The target was a DUF1330 domain-containing protein from Actinomycetospora, with this sequence: MPYTHLDPRRLHAIDGVPTGEPVTMLNLVRFREQADYGPDSSHEPCSGRTAYLERYVPAFRAIAPTFGGASPVYLGDAHDLLVGPDDERWDLVALMRYPDLPSLQAFLDDERYLREAAPHRVAALADWRFQVTSAR

The starting binder was a nanobody of 117 residues: QVQLQESGGGLVQAGGSLRLSCKASGITFSDYLMTWYRQAPGKERELVALIFSESSPFTVDSVKGRFTISRDNVQNTVYLEMNNLKPEDTAVYYCNAWGRFSPDDYWGQGTQVTVSS

Modelled complex:
């Protein structure tokens, strides 16, 4: 079951994260073969991987400093899924650290992020997991 | 003091090759994701290649098979080997260091690459 959209209600209902401490977001992503911008897109056709790495990531990086920035703690190609559903697979694993939960929430609510970055992510991804974590 | 110093740019005929270097000082180099960006006149800065570790390079589709990014963590240097250059590759090329353990984001001054027809 593919999940590619962030629900704002879930973003604002996050519980159990220590106040004033960094949060690290686990990303598991699977790219579409072809990015899907919908019928009215002015974007040049490209693969999902291209849309994600060449369009989403730069837009993300342009906006994130306004909210304290983000750090790529880990970035790796995903290989075999040794335990999971038979048809589940991922292309990329990223651990992205943010200064604190309010900074993450403000960034993901930002009008520039929603207008200039999020459409590329939505176009690029066939599936996504976006897990909130905090350091032990 | 952090410094990223690009070198290796210049004027080259279409089909030619250049190798860009970016030497970093004032950081723990292995703690940084290294990236090459480029900016042509009147255009926005665009991603060209990035490298997280010596074994994890990535190049964008428009230069895939022509450009190779690599890094040497002993020499604190990231490279961009550019082959089969085209006029559309003409741009200022920027080195960037993005911190894995802090939100640090450092940029070099850029090096001009000009590809003539």
């Amino acid at each position: 079951m593919p999940y590619t959209h962030l629900d704002p209600r879930r973003l604002h209902a996050i519980d159990g994260v220590p106040t004033g401490e960094p949060v690290t977001m686990l990303n598991l992503v699977r790219f579409r073969e072809q990015a899907d911008y919908g019928p009215d897109s002015s974007h040049e056709p490209c693969s999902g991987r291209t849309a994600y790495l060449e369009r989403y990531v730069p837009a993300f990086r342009a906006i994130a400093p306004t909210f304290g920035g983000a750090s790529p703690v880990y970035l790796g190609d995903a290989h075999d899924l040794l335990v999971g559903p038979d048809d589940e697979r991922w292309d990329l694993v990223a651990l992205m650290r943010y200064p604190d939960l309010p900074s993450l929430q403000a960034f993901l609510d930002d009008e520039r992020y929603l207008r200039e970055a999020a459409p590329h992510r939505v176009a690029a991804l066939a599936d996504w997991r976006f897990q909130v974590t905090s350091a032990r | 003091q952090v410094q990223l110093q690009e070198s290796g740019g210049g004027l080259v005929q279409a089909g030619g090759s250049l190798r860009l270097s970016c030497k970093a000082s004032g950081i723990t180099f292995s703690d940084y994701l290294m990236t090459w960006y480029r900016q042509a006149p009147g255009k926005e800065r665009e991603l060209v290649a990035l490298i997280f570790s010596e074994s994890s390079p990535f190049t964008v589709d428009s230069v895939k098979g022509r450009f190779t990014i690599s890094r040497d963590n002993v020499q604190n240097t990231v490279y961009l080997e550019m082959n089969n250059l085209k006029p559309e590759d003409t741009a200022v090329y920027y080195c960037n260091a993005w911190g894995r353990f802090s939100p640090d984001d450092y940029w070099g001054q850029g090096t001009q690459v000009t590809v003539s027809s």

The site combined a helical face of the target, including Arg49, Leu53, Glu54 and Arg61, with strands carrying Ser71 to Leu75 and Met96 to Tyr98, and adjoining loops. The binder met it with its CDR2 and CDR3 loops and several framework residues. All mutations were in the binder, numbered sequentially rather than by an antibody scheme. Every structure and binding effect described here was predicted by computation, not measured in a laboratory.

## Variant 1: positions 101 and 103

Two CDR3 mutations came together: phenylalanine 101 to arginine and proline 103 to tyrosine. Phe101 had made a backbone hydrogen bond to target Arg97, and Pro103 had rested on target Gly69.

The variant's predicted grip was tighter than before, and it became the working design. Tyr103 spread across target Gly69 to Ser71, Tyr98 and Pro99, hydrogen-bonding to the Tyr98 backbone. Arg101 made little contact, but the backbone of binder Gly99 and Arg100 gained bonds to the target strands. The broad tyrosine contact plausibly helped, although neither mutation was tried alone.

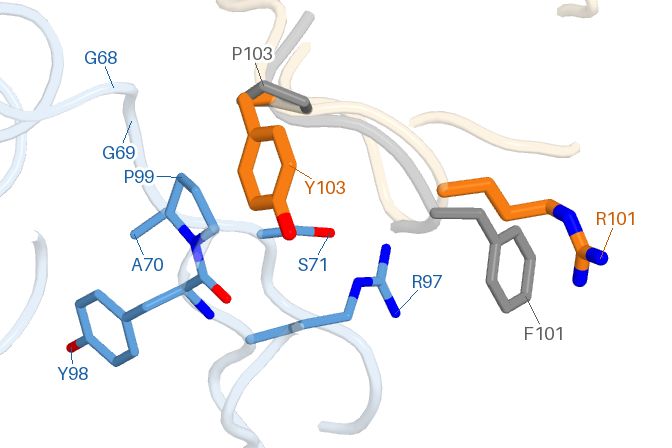
Phenylalanine 101 to arginine and proline 103 to tyrosine near target Gly69, Ser71, Arg97 and Tyr98, with old side chains gray, new ones orange and target residues blue. These views use one predicted model apiece and draw its polar contacts as dashes; the text follows the consensus of the predictions, so the two can differ.

## Variant 2: position 99

The mutation was glycine 99 to glutamate, in CDR3. The glycine backbone had hydrogen-bonded to target Ser71.

Predicted affinity fell sharply, and the variant could not be placed reliably on the target. The loop may have needed glycine's small size or its freedom to adopt unusual backbone angles.

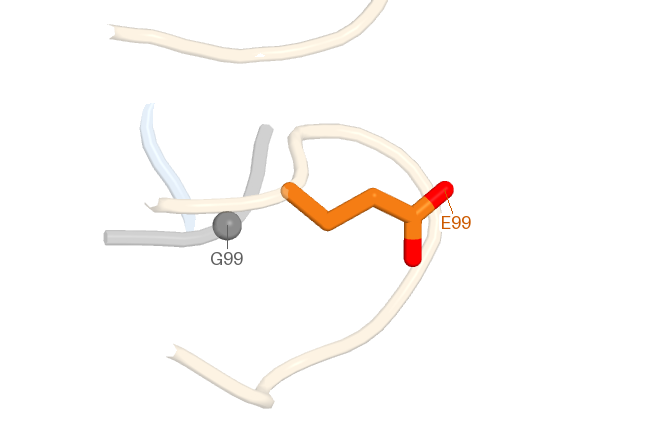
Glycine 99 to glutamate, with no target residue near enough to draw.

## Variant 3: positions 101 and 103

This variant combined arginine 101 to glycine with tyrosine 103 to valine. Arg101 had only brushed target Ser71 and Arg97, while Tyr103 had covered the patch around target Ala70 and Tyr98.

The pair made modelled binding much weaker, leaving no dependable pose. Valine lacks tyrosine's reach and hydroxyl, though the glycine could also have unsettled the loop.

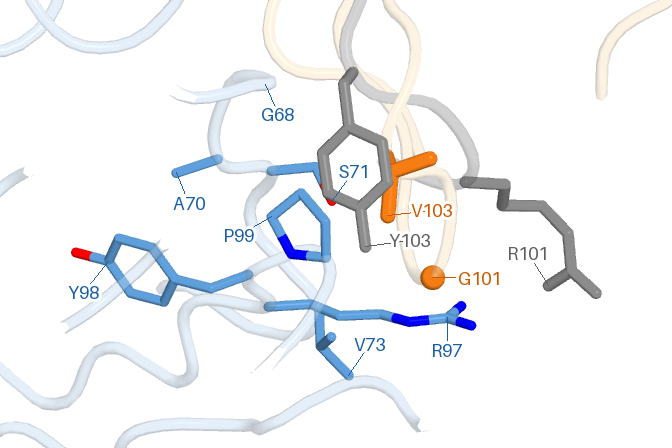
Arginine 101 to glycine and tyrosine 103 to valine near target Ala70, Ser71, Arg97 and Tyr98.

## Variant 4: position 98

The CDR3 mutation was tryptophan 98 to valine. The indole had packed against target Phe60, Arg61, Ala70, Pro72 and Met96 and hydrogen-bonded to the Ala70 backbone.

The binder bearing valine was predicted to underperform the working design badly, and its position was uncertain. Tryptophan had probably served as an anchor between helix and strands. Valine, though hydrophobic, could neither fill that space nor donate a side-chain hydrogen bond.

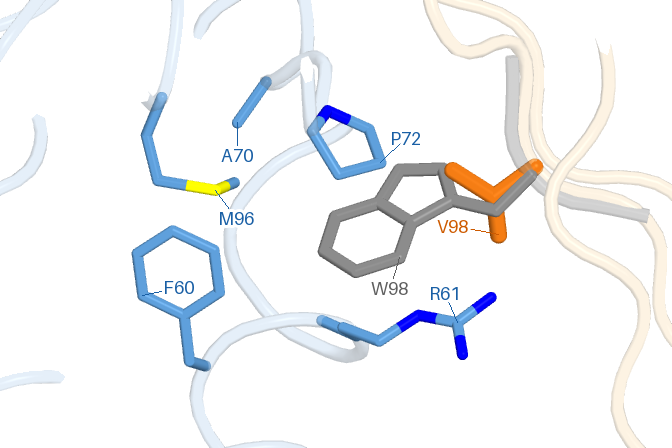
Tryptophan 98 to valine, laid onto the earlier pose among target Phe60, Arg61, Ala70, Pro72 and Met96.

## Variant 5: positions 100 and 101

Arginine 100 to isoleucine accompanied arginine 101 to phenylalanine. The Arg100 backbone had bonded to target Ser71 and Arg97, which Arg101 had merely grazed.

By the model's reckoning, this was a far weaker binder than the working design, with no convincing pose. The starting design had accommodated Phe101, so suspicion fell on isoleucine, whose branching near the backbone might have restricted the loop.

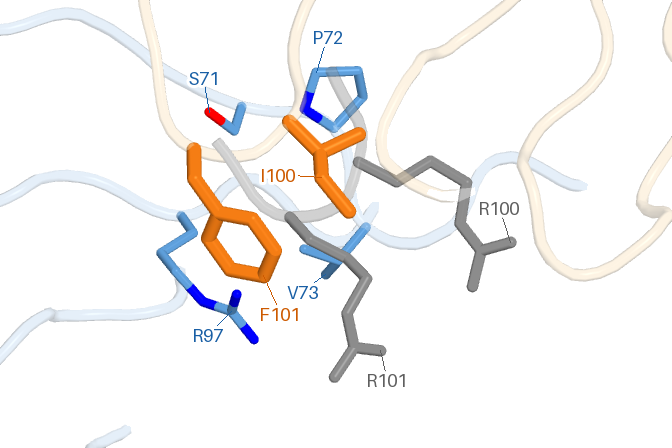
Arginine 100 to isoleucine and arginine 101 to phenylalanine near target Ser71, Pro72 and Arg97.

## Variant 6: positions 35 and 58

Threonine 35 to isoleucine in CDR1 was paired with phenylalanine 58 to isoleucine in CDR2. Thr35 had scarcely reached target Arg61, and Phe58 had lain against target Arg49 and Leu53.

Per the model, binding moved upward, and this became the working design. Ile35 remained marginal, while Ile58 lightly touched target Arg49, Leu53, Leu75 and Leu92. Binder Phe52 gained packing on target Val73, and binder Thr59 and Asp61 gained hydrogen bonds to target Arg49 and Ser47, respectively. A smaller hydrophobic residue may have let its neighbours settle closer, but the two mutations were not separated.

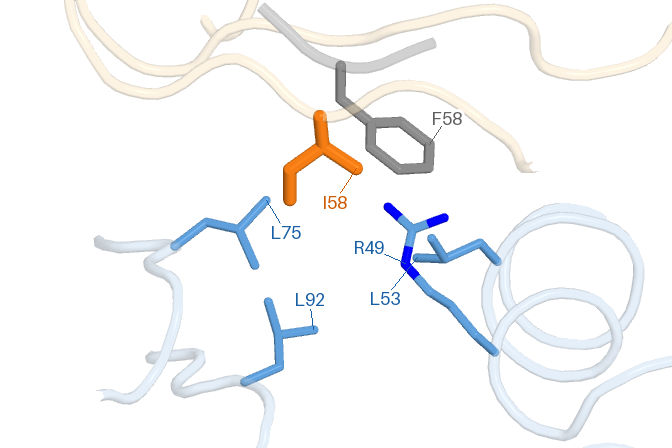
Phenylalanine 58 to isoleucine beside target Arg49, Leu53, Leu75 and Leu92.

## Variant 7: position 103

The mutation was tyrosine 103 to tryptophan. Tyrosine had packed on target Gly69 to Ser71, Tyr98 and Pro99 and bonded to the Tyr98 backbone.

The variant's computed grip was looser than before. Tryptophan kept most of the packing but lost the Ser71 contact and the hydrogen bond, suggesting that tyrosine's shape and hydroxyl mattered more than ring size.

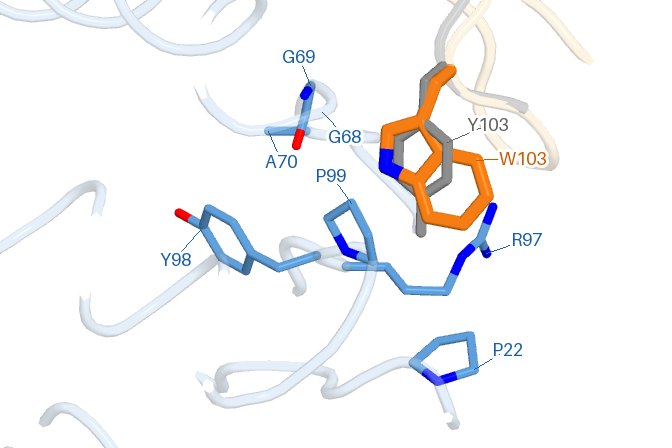
Tyrosine 103 to tryptophan against target Gly69, Ala70, Tyr98 and Pro99.

## Variant 8: positions 99 and 105

Glycine 99 to asparagine was combined with aspartate 105 to threonine, both in CDR3. Gly99 had bonded through its backbone to target Ser71, and Asp105 had formed a salt bridge with target Arg61.

With both in place, predicted affinity fell steeply. Asn99 preserved the backbone bond, while Thr105 offered Arg61 only a neutral hydrogen bond. The lost charge pairing, strain at position 99, or both could have been responsible.

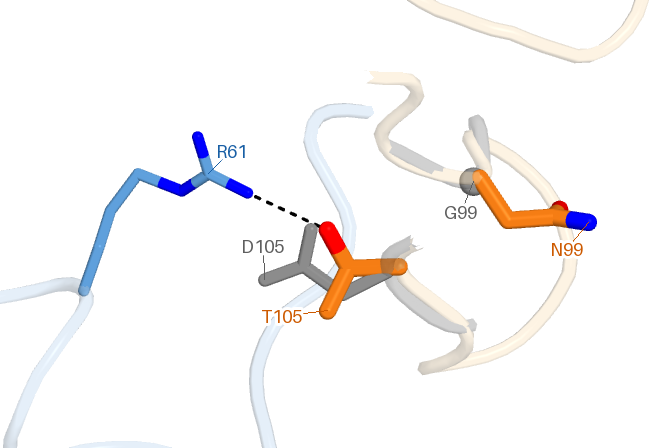
Glycine 99 to asparagine and aspartate 105 to threonine, with target Arg61.

## Variant 9: positions 103 and 105

Tyrosine 103 to tryptophan returned, now with aspartate 105 to glutamine. The old residues had bonded to the target's Tyr98 backbone and Arg61 side chain, respectively.

These mutations made predicted binding much weaker. Trp103 again packed without the hydrogen bond, Gln105 reduced the salt bridge to a hydrogen bond, and binder Leu47 lost its packing on target Leu53. Tryptophan alone had cost less, which pointed to the value of a negative charge at 105.

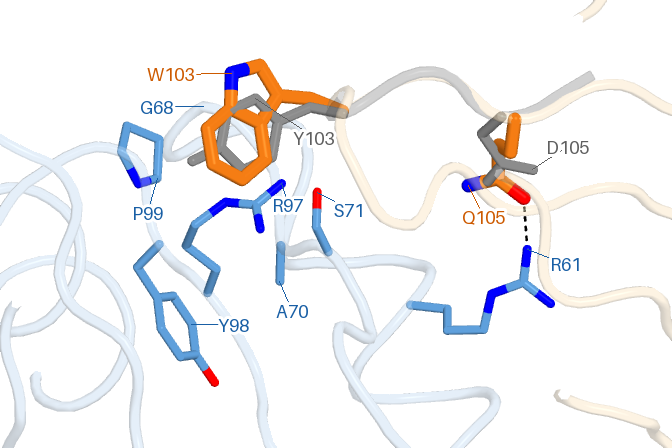
Tyrosine 103 to tryptophan and aspartate 105 to glutamine near target Arg61, Ala70 and Tyr98.

## Variant 10: positions 102 and 103

The mutations were serine 102 to aspartate and tyrosine 103 to histidine. Ser102 had made a backbone bond to target Ser71, next to the surface covered by Tyr103.

This binder fell far short of the working design in the prediction. His103 bonded to target Gly68 and Ser71 but no longer packed on Tyr98 or Pro99. Binder positions 99, 100 and 102 all lost their bonds to Ser71, so the new bonds apparently did not compensate for a disturbed loop.

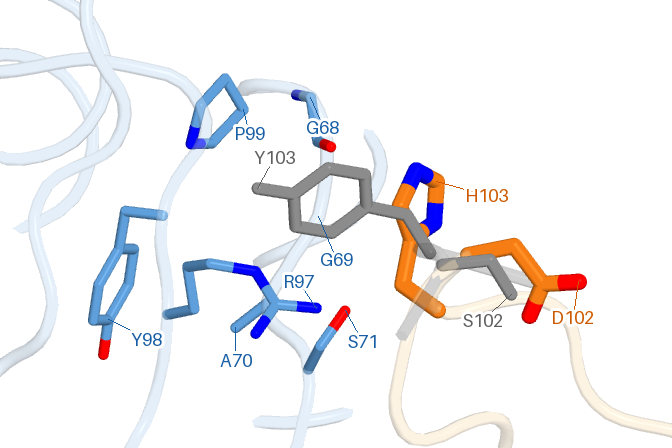
Serine 102 to aspartate and tyrosine 103 to histidine near target Gly68, Ser71 and Tyr98.

## Variant 11: positions 101 and 103

Arginine 101 to glutamine came with tyrosine 103 to arginine. Arg101 had been at the fringe of target Ser71 and Arg97, while Tyr103 had rested on the patch around target Tyr98.

The model judged this a much weaker binder. Gln101 made a backbone bond to Ser71, but Arg103 found no lasting contact. A flexible, charged chain was probably a poor substitute for a flat ring there.

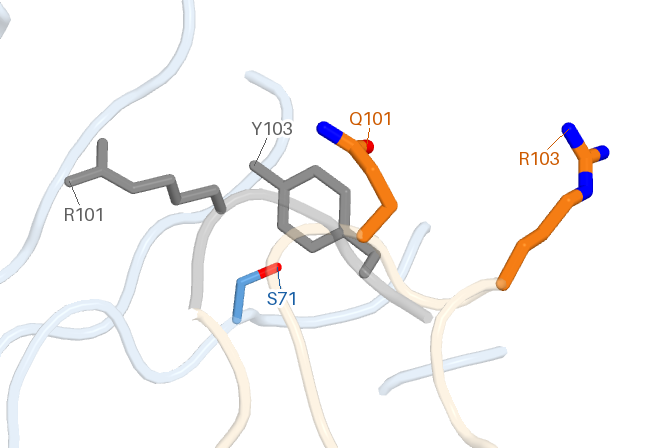
Arginine 101 to glutamine and tyrosine 103 to arginine near target Ser71, with the old binder laid onto the new pose.

## Variant 12: positions 50 and 99

Leucine 50 to asparagine in CDR2 joined glycine 99 to histidine. Leu50 had just reached target Leu75, and Gly99 had bonded to target Ser71.

Modelled binding moved far downward, and no trustworthy pose emerged. The result fitted a need for glycine at 99, though a polar residue beside the target leucine may have contributed.

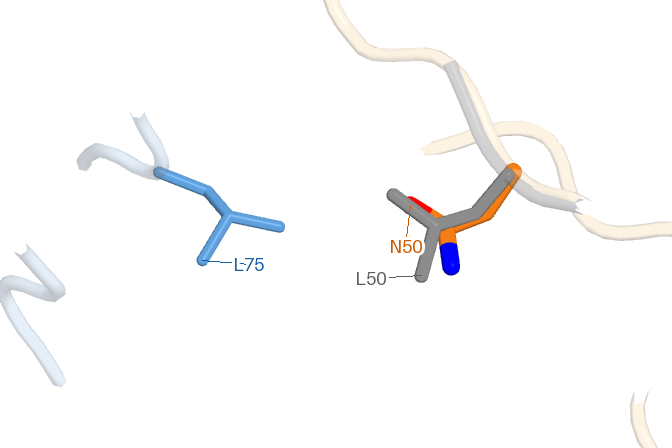
Leucine 50 to asparagine near target Leu75, with the variant laid onto the earlier pose.

## Variant 13: positions 50 and 103

This variant carried leucine 50 to aspartate and tyrosine 103 to glutamine. Leu50 had skimmed target Leu75, and Tyr103 had spanned target Gly69 to Ser71, Tyr98 and Pro99.

Its predicted grip was far looser than before. Neither new residue kept a stable contact. Losing the ring and placing a charge near a hydrophobic surface were both plausible costs.

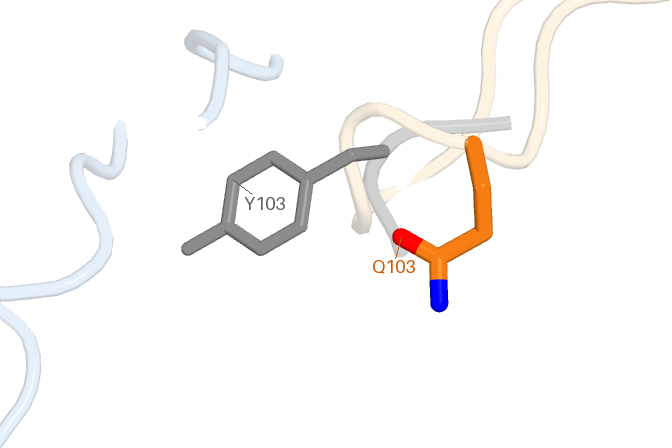
Tyrosine 103 to glutamine, with the old binder laid onto the new pose and no target residue near enough to draw.

## Variant 14: positions 58 and 103

Isoleucine 58 to tyrosine was paired with tyrosine 103 to proline. Ile58 had lightly touched target Arg49, Leu53, Leu75 and Leu92, and Tyr103 had reached from target Gly69 to Pro99.

With these mutations, predicted affinity fell. Pro103 covered only Gly69 and Ala70. Tyr58 packed on Arg49 and Leu53, but the gains made by binder Phe52, Thr59 and Asp61 in variant 6 disappeared. Either the smaller footprint at 103 or the ring at 58 could have hurt.

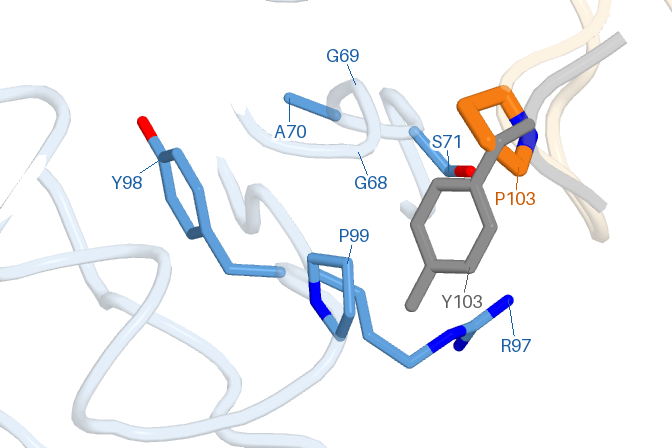
Tyrosine 103 to proline near target Gly69, Ala70, Tyr98 and Pro99.

## Variant 15: positions 58 and 103

Tyrosine 103 to proline next came with isoleucine 58 to serine. The same contacts were involved: the target's Tyr98 patch and its leucines beside Arg49.

The combination made computed binding much weaker. Pro103 again covered only target Gly69 and Ala70, Ser58 made faint contact, and binder Leu47 and Phe52 lost some packing. Since variant 14 differed only at 58 and suffered less, that position seemed to need some nonpolar bulk.

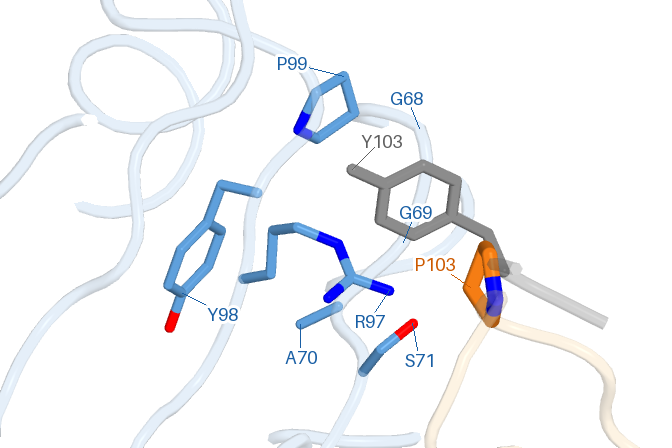
Tyrosine 103 to proline, made alongside serine at 58, near target Gly69, Ala70 and Tyr98.

## Variant 16: position 100

The mutation was arginine 100 to tyrosine. In the working design, Arg100 had packed on target Pro72 and made backbone bonds to target Ser71 and Arg97.

The binder bearing tyrosine was predicted to underperform the working design by a wide margin. Tyr100 retained all those contacts, so they did not explain the loss.

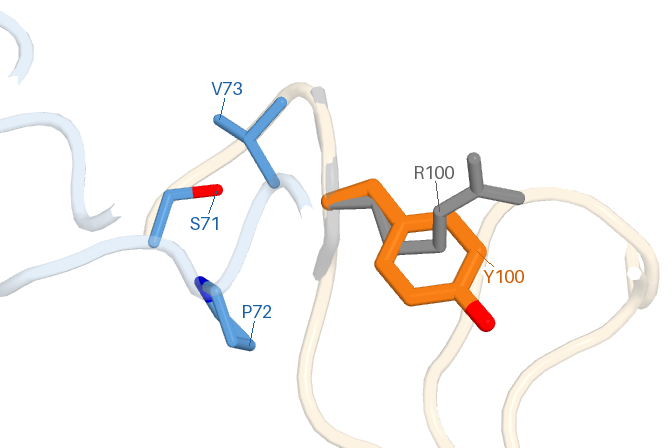
Arginine 100 to tyrosine beside target Ser71, Pro72 and Val73.

## Variant 17: position 100

The mutation was arginine 100 to glycine, at the same residue that had rested on target Pro72 and bonded to target Ser71 and Arg97.

By the model's reckoning, this was a stronger binder, and it became the working design. Gly100 gave up the Pro72 packing but kept both backbone bonds. Binder Leu33 gained packing on target Leu75, and binder Tyr103 on target Arg97, although binder Ser102 lost its bond to Ser71. Glycine may have let the loop seat more comfortably than arginine, tyrosine or isoleucine did.

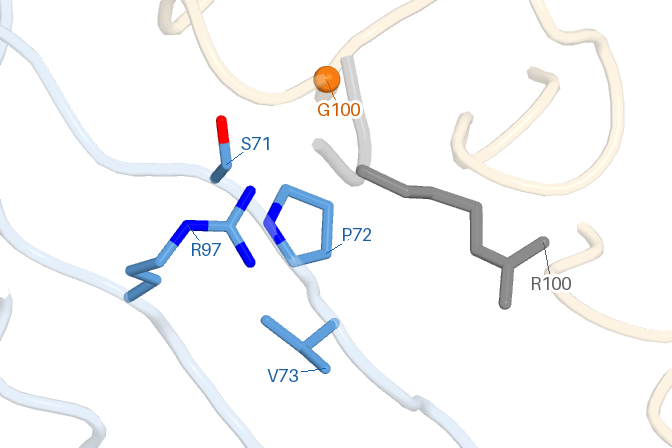
Arginine 100 to glycine beside target Ser71, Pro72, Val73 and Arg97.

## The resulting design

Variant 17 was the best overall, with a confidently modelled interface and predicted binding far stronger than at the start. It carried Ile35, Ile58, Gly100, Arg101 and Tyr103: QVQLQESGGGLVQAGGSLRLSCKASGITFSDYLMIWYRQAPGKERELVALIFSESSPITVDSVKGRFTISRDNVQNTVYLEMNNLKPEDTAVYYCNAWGGRSYDDYWGQGTQVTVSS

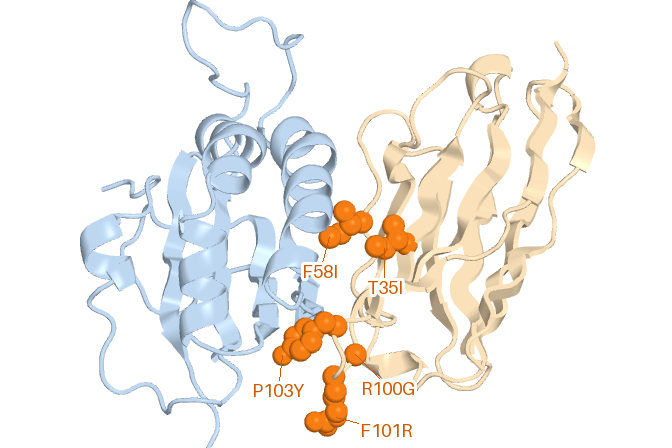
The final complex, with the target pale blue, the binder pale orange and side chains that differ from the start as orange spheres.

## What the target asked of a binder

The predictions favored a CDR3 with two aromatic anchors: Trp98 among target Phe60, Arg61, Pro72 and Met96, and Tyr103 across target Gly69 to Ser71 and Arg97 to Pro99. Between them, they favored glycines at 99 and 100, whose backbone bonded to the target strands. An acidic residue at 105 suited target Arg61, which also bonded to binder Tyr37 and Asn96.

Elsewhere, the favored design set hydrophobic Leu33, Leu47, Phe52 and Ile58 against target Leu53 and Pro72 to Leu75, with binder Asp61 forming a salt bridge to target Arg49.

The predictions argued against shrinking Trp98, replacing Tyr103, adding a side chain at 99, placing tyrosine at 100 or neutralizing Asp105. On weaker evidence from paired mutations, they also disfavored isoleucine at 100, serine at 58 and polar residues at 50.